Tuning a nanobody against an autophagy-related protein

This site on an autophagy-related protein mixes hydrophobic side chains with acidic and basic ones, many of them on loops. A binder has to cover the greasy surface while finding partners for the polar groups it takes out of water.

Target sequence: MSKPSYKTKHSFERRQAEYNRIREKFSDRVPVIVEKAERSDIADIDKKKYLVPGDLSVAKFLFVVRHRIRLSEDKDIFGFVHNNQSPVVASALMSSLYEEHKDEDGFLYMTYNEEKPLDN

Starting nanobody: DVQLVESGGGLVQPGGSLRLSCAASGFTFRDYTMGWFRQAPGKEREFIGAIFAGGDSTYYADSEQGRFTISRDNSKNTLYLQMNSLRPEDTAVYYCAKGGIYSVNIRSPKFVDYWGQGTLVTVSS

Computed backbone of the complex, before any changes:
């Protein structure tokens, strides 16, 4: 049995209700679900749900993630949207990423991976 | 073509201060994590600190004692290292470093895309 994703574990209605409660209380924060990329050997994160400032960079957010998973300093971490399909540049703002890629339930879904994205 | 040109090195007395600059060209400077390393005679290249892409947040080597401050000026495509309370053991060649577009971590030399040529700082009485 594979490890269930956040969307598999929680119904759309529950996720949307949670988003609505968050938005009522924290209207200026970006609600993010972050998960390990499927089939990655990188460590799992213990906390998946974050409320982040909109002006936080992806670089800074991923630095927080690497700290929580105790990633060794000789490894890097890379962020993705669309279920590990679309790499996110380090300089992007969390608010911009949110507006472009937020889910219908109101959350931004990100994955992290240790494998460097392909050069184009 | 990517170029990183360090300047501001020189001879300084113990307790003195220096500000190093790294002029960058050939890439969109604000989009990259940038950092400073140094290499003392007979030692391996040592991470000093870095400043994140997309913002002003910095991180430093665990051994850093608060004497050095990294900043950037995106309008001038320039990275800075302010060094205060300099000591003889700070004598080294100081290198500007550029990370990749997706990269967060440049603590290890293997994550550095491009290096500058270095600028020599000598601290002696």
């Amino acid at each position: 049995m594979s490890k269930p994703s956040y969307k598999t574990k929680h119904s759309f209605e529950r996720r949307q209700a949670e988003y609505n409660r968050i938005r009522e209380k924290f209207s200026d924060r970006v609600p993010v679900i972050v998960e390990k990329a499927e089939r990655s050997d990188i460590a799992d994160i213990d906390k998946k749900k974050y409320l982040v400032p909109g002006d936080l960079s992806v670089a800074k957010f991923l630095f927080v993630v690497r700290h929580r998973i105790r990633l060794s300093e000789d490894k890097d971490i890379f962020g993705f949207v669309h279920n590990n399909q679309s790499p996110v540049v380090a300089s992007a703002l969390m608010s911009s990423l949110y507006e472009e890629h937020k889910d219908e339930d109101g959350f931004l879904y990100m994955t992290y991976n240790e494998e460097k994205p392909l050069d184009n | 073509d990517v170029q990183l040109v360090e300047s501001g090195g020189g001879l300084v007395q113990p307790g003195g201060s220096l500000r190093l600059s790294c002029a960058a060209s050939g890439f969109t400077f604000r989009d990259y994590t940038m950092g400073w390393f140094r290499q003392a005679p007979g030692k391996e290249r040592e991470f000093i600190g870095a400043i994140f892409a997309g913002g002003d947040s910095t991180y430093y080597a665990d051994s850093e004692q608060g004497r050095f401050t990294i900043s950037r000026d995106n309008s001038k495509n320039t990275l800075y290292l302010q060094m205060n309370s300099l000591r003889p053991e700070d004598t080294a060649v100081y290198y500007c470093a550029k990370g990749g577009i997706y990269s967060v971590n440049i603590r290890s030399p293997k994550f550095v895309d491009y290096w500058g040529q270095g600028t020599l700082v000598t601290v002696s009485s």

Numbering runs sequentially along each chain and follows no antibody scheme. All structures and changes in binding described here are predicted rather than measured. Each variant is built on, and compared with, the best design so far.

The p.Arg107Lys mutation, in the binder's CDR3, is predicted to leave affinity about the same. The arginine only grazes target Phe63 and Glu73, whereas the lysine rests against Glu73 and forms a salt bridge with it. An ion pair can cost as much in lost hydration as it returns, which may be the case here. Arg107 stays.

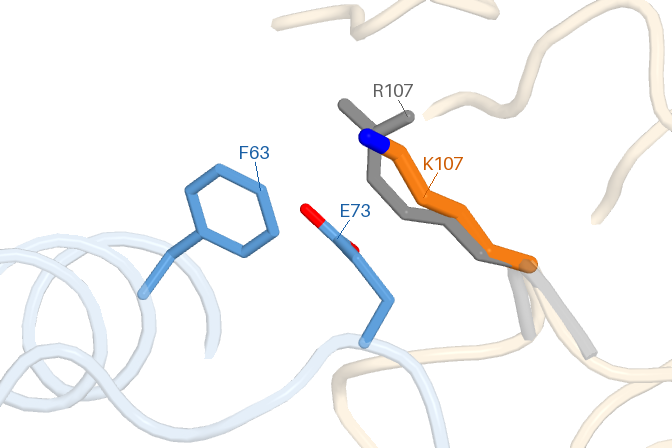
The p.Arg107Lys mutation, with the old side chain in gray, the new one in orange, and target Phe63 and Glu73 in blue. Each close-up shows one of several predicted models, with close polar atoms joined by dashes; the text goes by what most predictions agree on, which may be fewer bonds.

The binder bearing p.Tyr102Gly underperforms the best design so far in the prediction. This CDR3 tyrosine lies against a hydrophobic patch made of target Phe78, Pro87, Val88, Val89 and Pro117, while glycine merely brushes target Ile77 and Phe78. The loss spreads: binder Ile101 gives up its contact with target Val89 and its backbone hydrogen bond to target Ala90, and binder Asp31 no longer packs against target Ser91. The ring probably helps seat its neighbors, and it is retained.

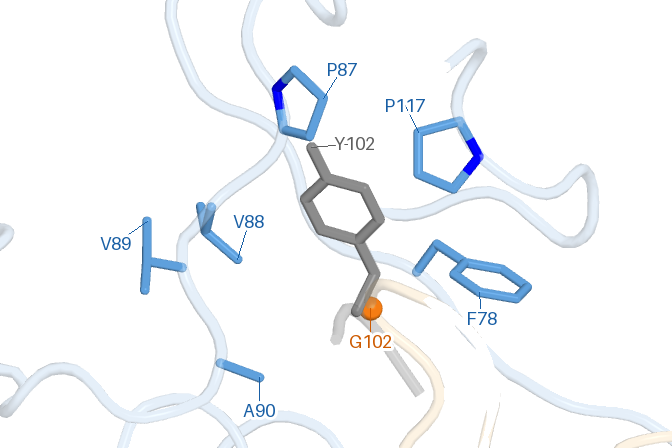
The p.Tyr102Gly mutation beside target Phe78, Pro87, Val88, Val89, Ala90 and Pro117.

Computationally, the binder carrying p.Tyr102Met binds far less favorably than the best design so far and is dropped. It cannot be placed reliably on the target, so there are no new contacts to read. Methionine is hydrophobic, but its thin, flexible chain may be a poor substitute for a broad ring on the patch around target Phe78.

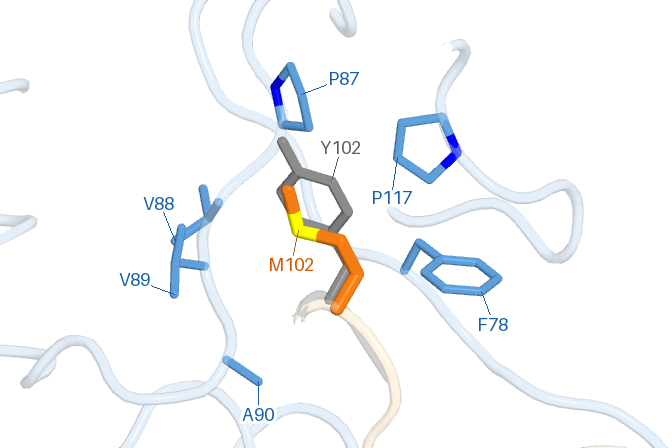
The p.Tyr102Met mutation with target Phe78, Pro87, Val88, Val89, Ala90 and Pro117.

With p.Arg30Thr, in CDR1, modelled binding holds steady. Both the long, charged arginine and the short, neutral threonine make only glancing contact with target Ser91, so this position seems to contribute little. The mutation is not carried forward.

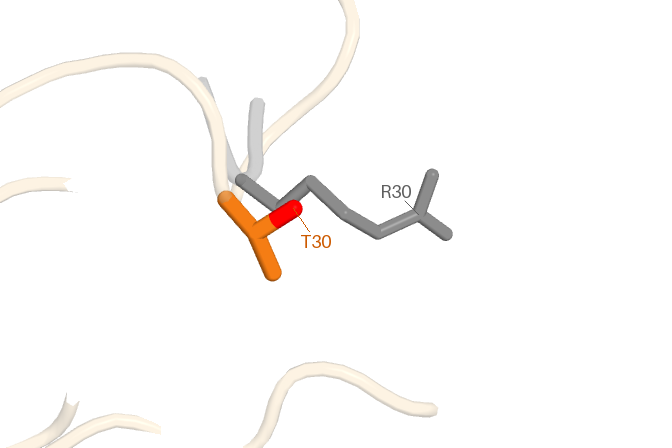
The p.Arg30Thr mutation, with no target residue near enough to be drawn.

Under p.Asp31Gly, p.Ile101Thr and p.Val104Tyr, the interface is expected to become much weaker. Glycine loses the aspartate's hydrogen bond to target Ser91, while threonine preserves the isoleucine's contacts. Binder Val104 sits against target Ala59 and Leu62; tyrosine also reaches target Phe63, Arg66, Asp76 and Ile77 and hydrogen-bonds to Arg66. Yet binder residues 104 and 105 both lose their backbone hydrogen bonds to target Asp76. The larger ring may displace CDR3, although no single mutation can be blamed. None is kept.

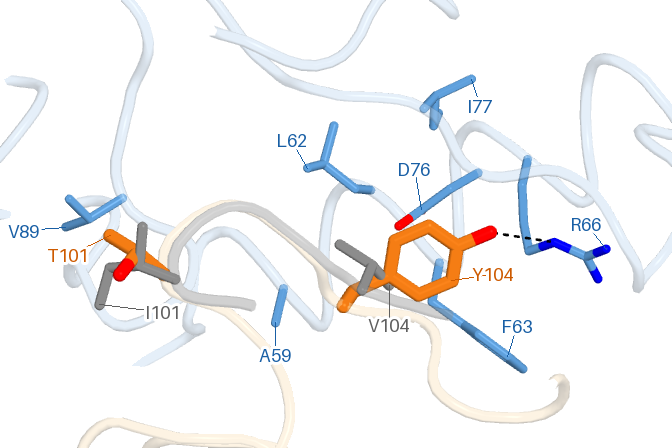
The p.Val104Tyr and p.Ile101Thr mutations among target Ala59, Leu62, Phe63, Arg66, Asp76, Ile77 and Val89.

The p.Tyr102Ala mutation severely compromises predicted affinity and is set aside. No dependable model of the complex emerges. A methyl group presumably cannot span the surface that tyrosine covers between target Phe78, Val89 and Pro117.

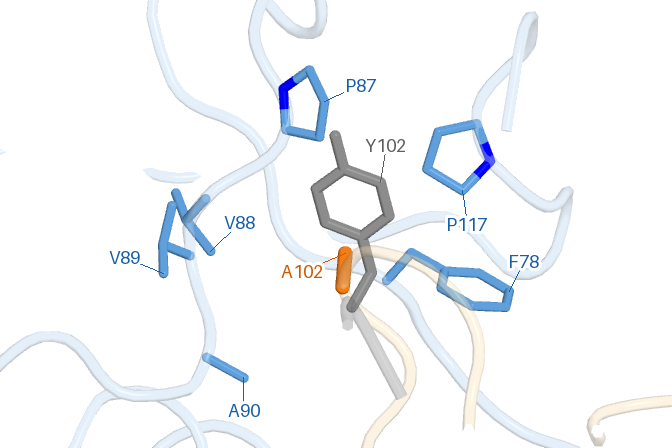
The p.Tyr102Ala mutation near target Phe78, Pro87, Val88, Val89, Ala90 and Pro117.

The binder bearing p.Tyr102Val falls far short of the best design so far in computed binding, and its position on the target is uncertain. Valine is greasy, but short and branched, and likely lacks the ring's reach across the hydrophobic patch. Size cannot be the whole story, since glycine does less harm, a difference the contacts do not explain. Tyr102 stays.

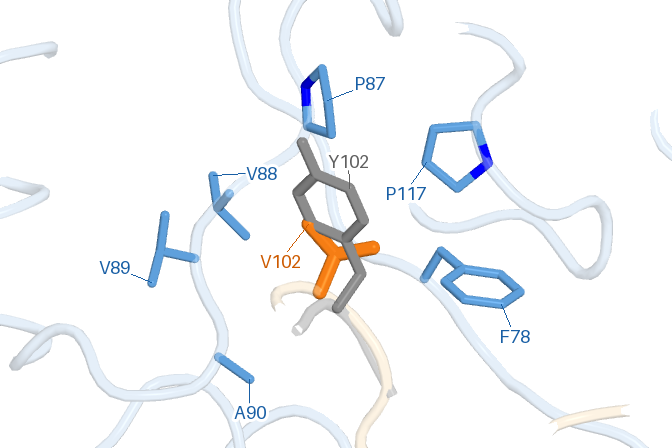
The p.Tyr102Val mutation alongside target Phe78, Pro87, Val88, Val89, Ala90 and Pro117.

Computationally, the binder carrying p.Phe52Trp binds less favorably than the best design so far. This CDR2 phenylalanine lies on a target helix, against Ala59, Lys60 and Phe63, and tryptophan loses the Lys60 contact. Elsewhere binder Lys110 lets go of target Asp74. New interactions, including a hydrogen bond from binder Ser57 to target Lys60 and a salt bridge from binder Asp113 to target Lys116, do not compensate. The bulkier indole may shift how the nanobody sits, and it is not adopted.

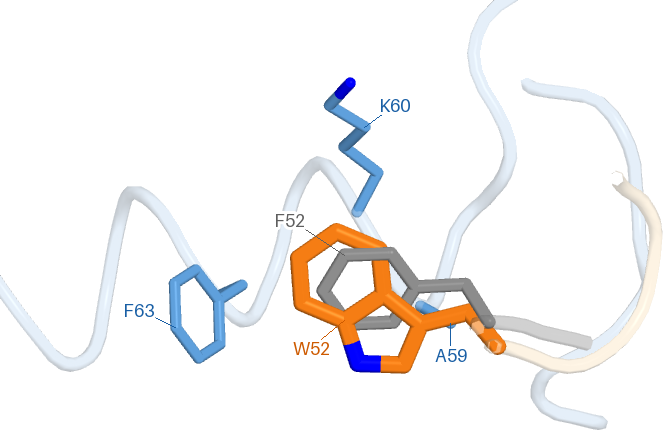
The p.Phe52Trp mutation beside target Ala59, Lys60 and Phe63.

With p.Ile101Met, p.Tyr102Met and p.Asn105Lys together, modelled binding drops sharply, and no trustworthy bound arrangement is found. Binder Asn105 ordinarily nestles against target Arg66 and Asp76 and hydrogen-bonds to the backbone of target Glu73 and Lys75, a fit that lysine may not reproduce. However, p.Tyr102Met is very damaging alone, so the other two mutations cannot be judged. All are discarded.

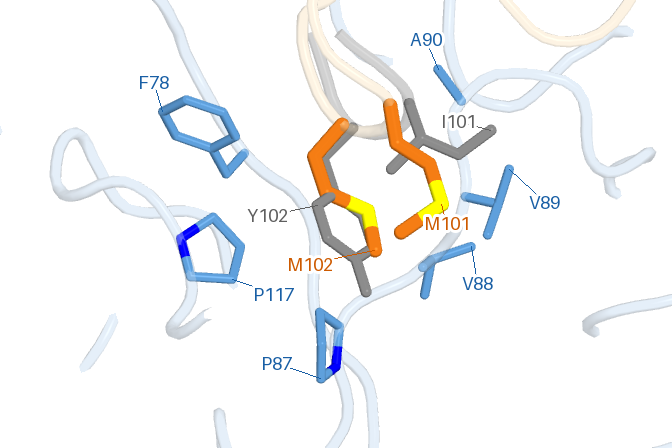
The p.Tyr102Met and p.Ile101Met mutations with target Phe78, Pro87, Val88, Val89, Ala90 and Pro117.

Under p.Asp31Ser, p.Ala53Gly and p.Thr58Ile, the interface is predicted to become neither stronger nor weaker. Serine trades the aspartate's contacts with target Ser91 for a backbone hydrogen bond to the same residue. Glycine gives up the alanine's packing against target Ala90 and Ser91, and binder position 58 has no lasting contact before or after. These interactions appear to matter little, unless their effects cancel. The starting design remains the best so far.

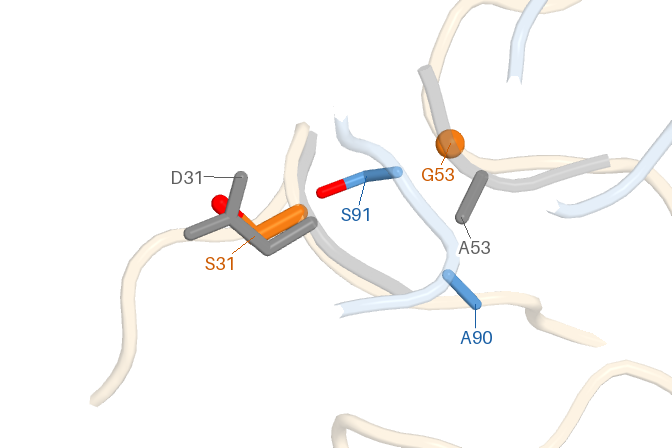
The p.Ala53Gly and p.Asp31Ser mutations near target Ala90 and Ser91.

The p.Ser103Gly mutation boosts predicted affinity for the target. Serine hydrogen-bonds to target Asp76, whereas glycine only skims target Asp76, Ile77, Phe78 and Ala90, so the contacts alone do not account for the gain. Glycine permits backbone angles that other residues resist, and may let CDR3 settle with less strain between binder Tyr102 and Val104. This variant becomes the best design so far.

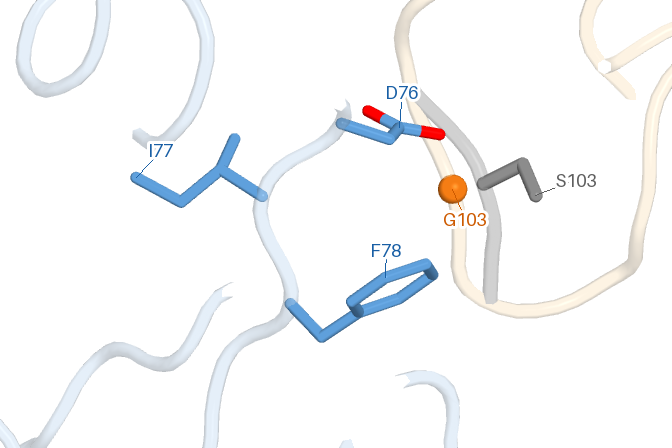
The p.Ser103Gly mutation beside target Asp76, Ile77 and Phe78.

The binder bearing p.Phe52Met is predicted to outperform the best design so far. Methionine meets the same target residues as phenylalanine: Ala59, Lys60 and Phe63. With the partners unchanged, the gain may lie in fit, since a flexible chain can mold itself to a helix more readily than a rigid ring. That reading also agrees with the setback from tryptophan. Met52 is carried forward with Gly103.

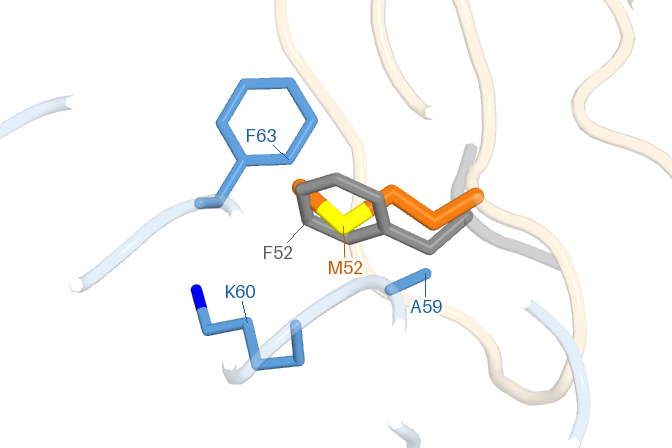
The p.Phe52Met mutation with target Ala59, Lys60 and Phe63.

Computationally, the binder carrying p.Phe29Ile, p.Ser57Asp and p.Ile101Arg binds more favorably than the best design so far. Binder residue 29 has no persistent target contact in either form. Binder Asp57 settles against target Lys60, which serine hardly reaches, bringing opposite charges together. Arginine preserves the isoleucine's packing against target Val89, plausibly through its aliphatic stem, and the backbone hydrogen bond to target Ala90. Binder Asp31 loses its hold on target Ser91, while binder Lys110 gains packing against target Asp74. The credit cannot be divided, and all three mutations are kept.

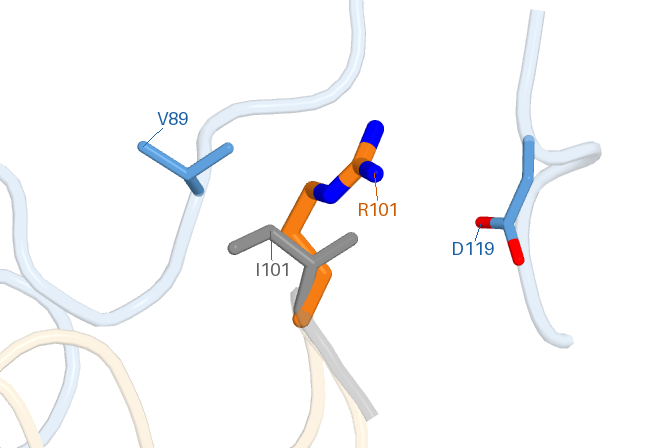
The p.Ile101Arg mutation with target Val89 and Asp119.

With p.Arg107Phe, modelled binding is essentially unchanged. The arginine lies against target Glu73, and phenylalanine touches target Arg66 as well. Binder Val104 picks up target Phe63, but binder Asn105 loses its contact with Arg66. This looks like an even exchange and, as with lysine, suggests a tolerant position. Arg107 is retained.

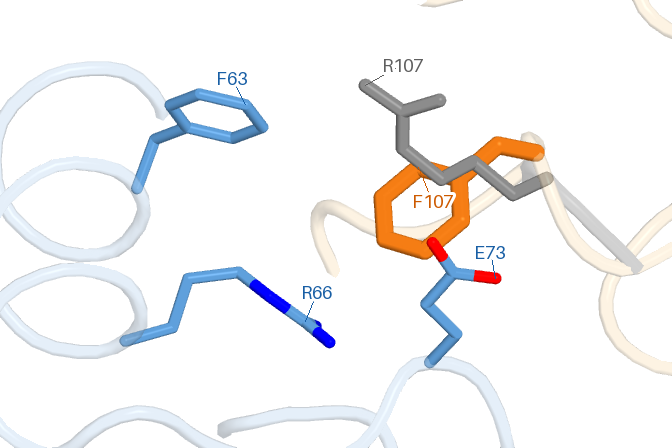
The p.Arg107Phe mutation near target Phe63, Arg66 and Glu73.

Under p.Asp31Ser, p.Gly99Tyr and p.Arg101Glu, the interface is expected to become far weaker. Locally little changes: binder residue 31 still grazes target Ser91, residue 99 makes no stable contact, and glutamate keeps the interactions with target Val89 and Ala90. Farther off, binder Met52 loses its packing against target Ala59, Lys60 and Phe63. Tyrosine in place of glycine might reshape CDR3, or glutamate might be repelled by target Asp119, but neither effect is isolated. The variant is dropped.

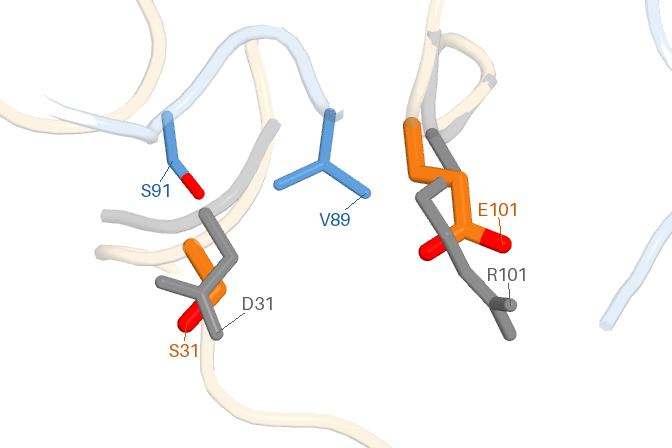
The p.Arg101Glu and p.Asp31Ser mutations beside target Val89 and Ser91.

The binder bearing p.Met52Tyr, p.Tyr102Ile and p.Val104Ser greatly underperforms the best design so far in the prediction. Binder Tyr52 keeps the methionine's helix contacts, although binder Tyr59 parts from target Phe63. Isoleucine reaches target Phe78, Val89 and Pro117 but misses Pro87 and Val88. Serine exchanges packing against target Leu62 for a hydrogen bond to target Arg66. Thinner hydrophobic coverage is a likely cause, consistent with the other replacements of Tyr102, though the three effects cannot be separated. None is carried forward.

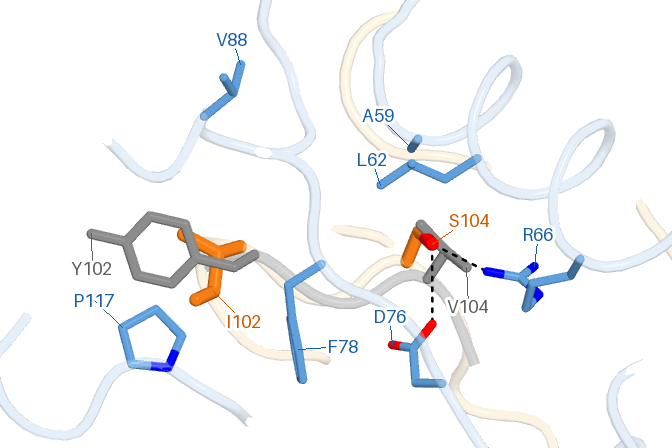
The p.Tyr102Ile and p.Val104Ser mutations among target Ala59, Leu62, Arg66, Asp76, Phe78, Val88 and Pro117.

The best design overall combines p.Phe29Ile, p.Phe52Met, p.Ser57Asp, p.Ile101Arg and p.Ser103Gly. It is predicted to bind far better than the starting nanobody, and its interface is modelled with confidence.

Final sequence: DVQLVESGGGLVQPGGSLRLSCAASGFTIRDYTMGWFRQAPGKEREFIGAIMAGGDDTYYADSEQGRFTISRDNSKNTLYLQMNSLRPEDTAVYYCAKGGRYGVNIRSPKFVDYWGQGTLVTVSS

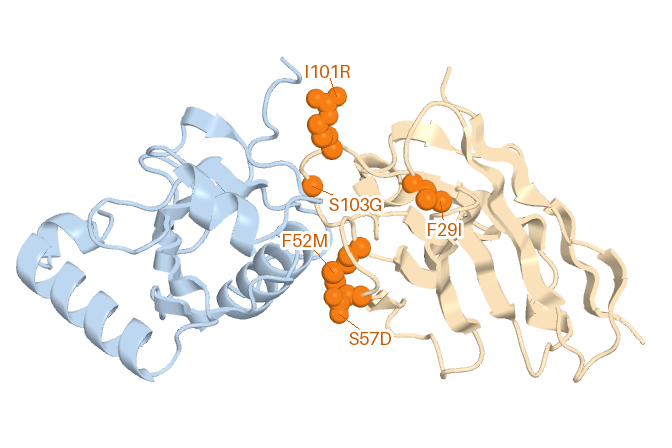
The whole final complex, with the target in pale blue, the binder in pale orange, and side chains that differ from the start as orange spheres.

The predictions favor a binder anchored through CDR3, with Tyr102 spread over the hydrophobic patch around target Phe78 and Val89, followed by glycine at 103. Binder Val104 offers a compact hydrophobic group to target Ala59 and Leu62, and together with Asn105 it ties the binder backbone to target Asp76; neither is varied alone, so their requirements are less certain. Binder position 101 pairs its backbone with target Ala90 and accommodates isoleucine or arginine. In CDR2, the predictions favor flexible methionine at 52 against the target helix, and possibly aspartate at 57 beside target Lys60. Binder positions 30 and 107 are tolerant but yield no gain from the residues tried.

The predictions argue against replacing binder Tyr102 with a small or aliphatic residue and against tryptophan at 52. More tentatively, they disfavor tyrosine or serine at 104, tyrosine at 99 and glutamate at 101, each seen only in combination. On this target, an added hydrogen bond or salt bridge appears to be worth less than well-fitted hydrophobic packing with the backbone hydrogen bonds intact.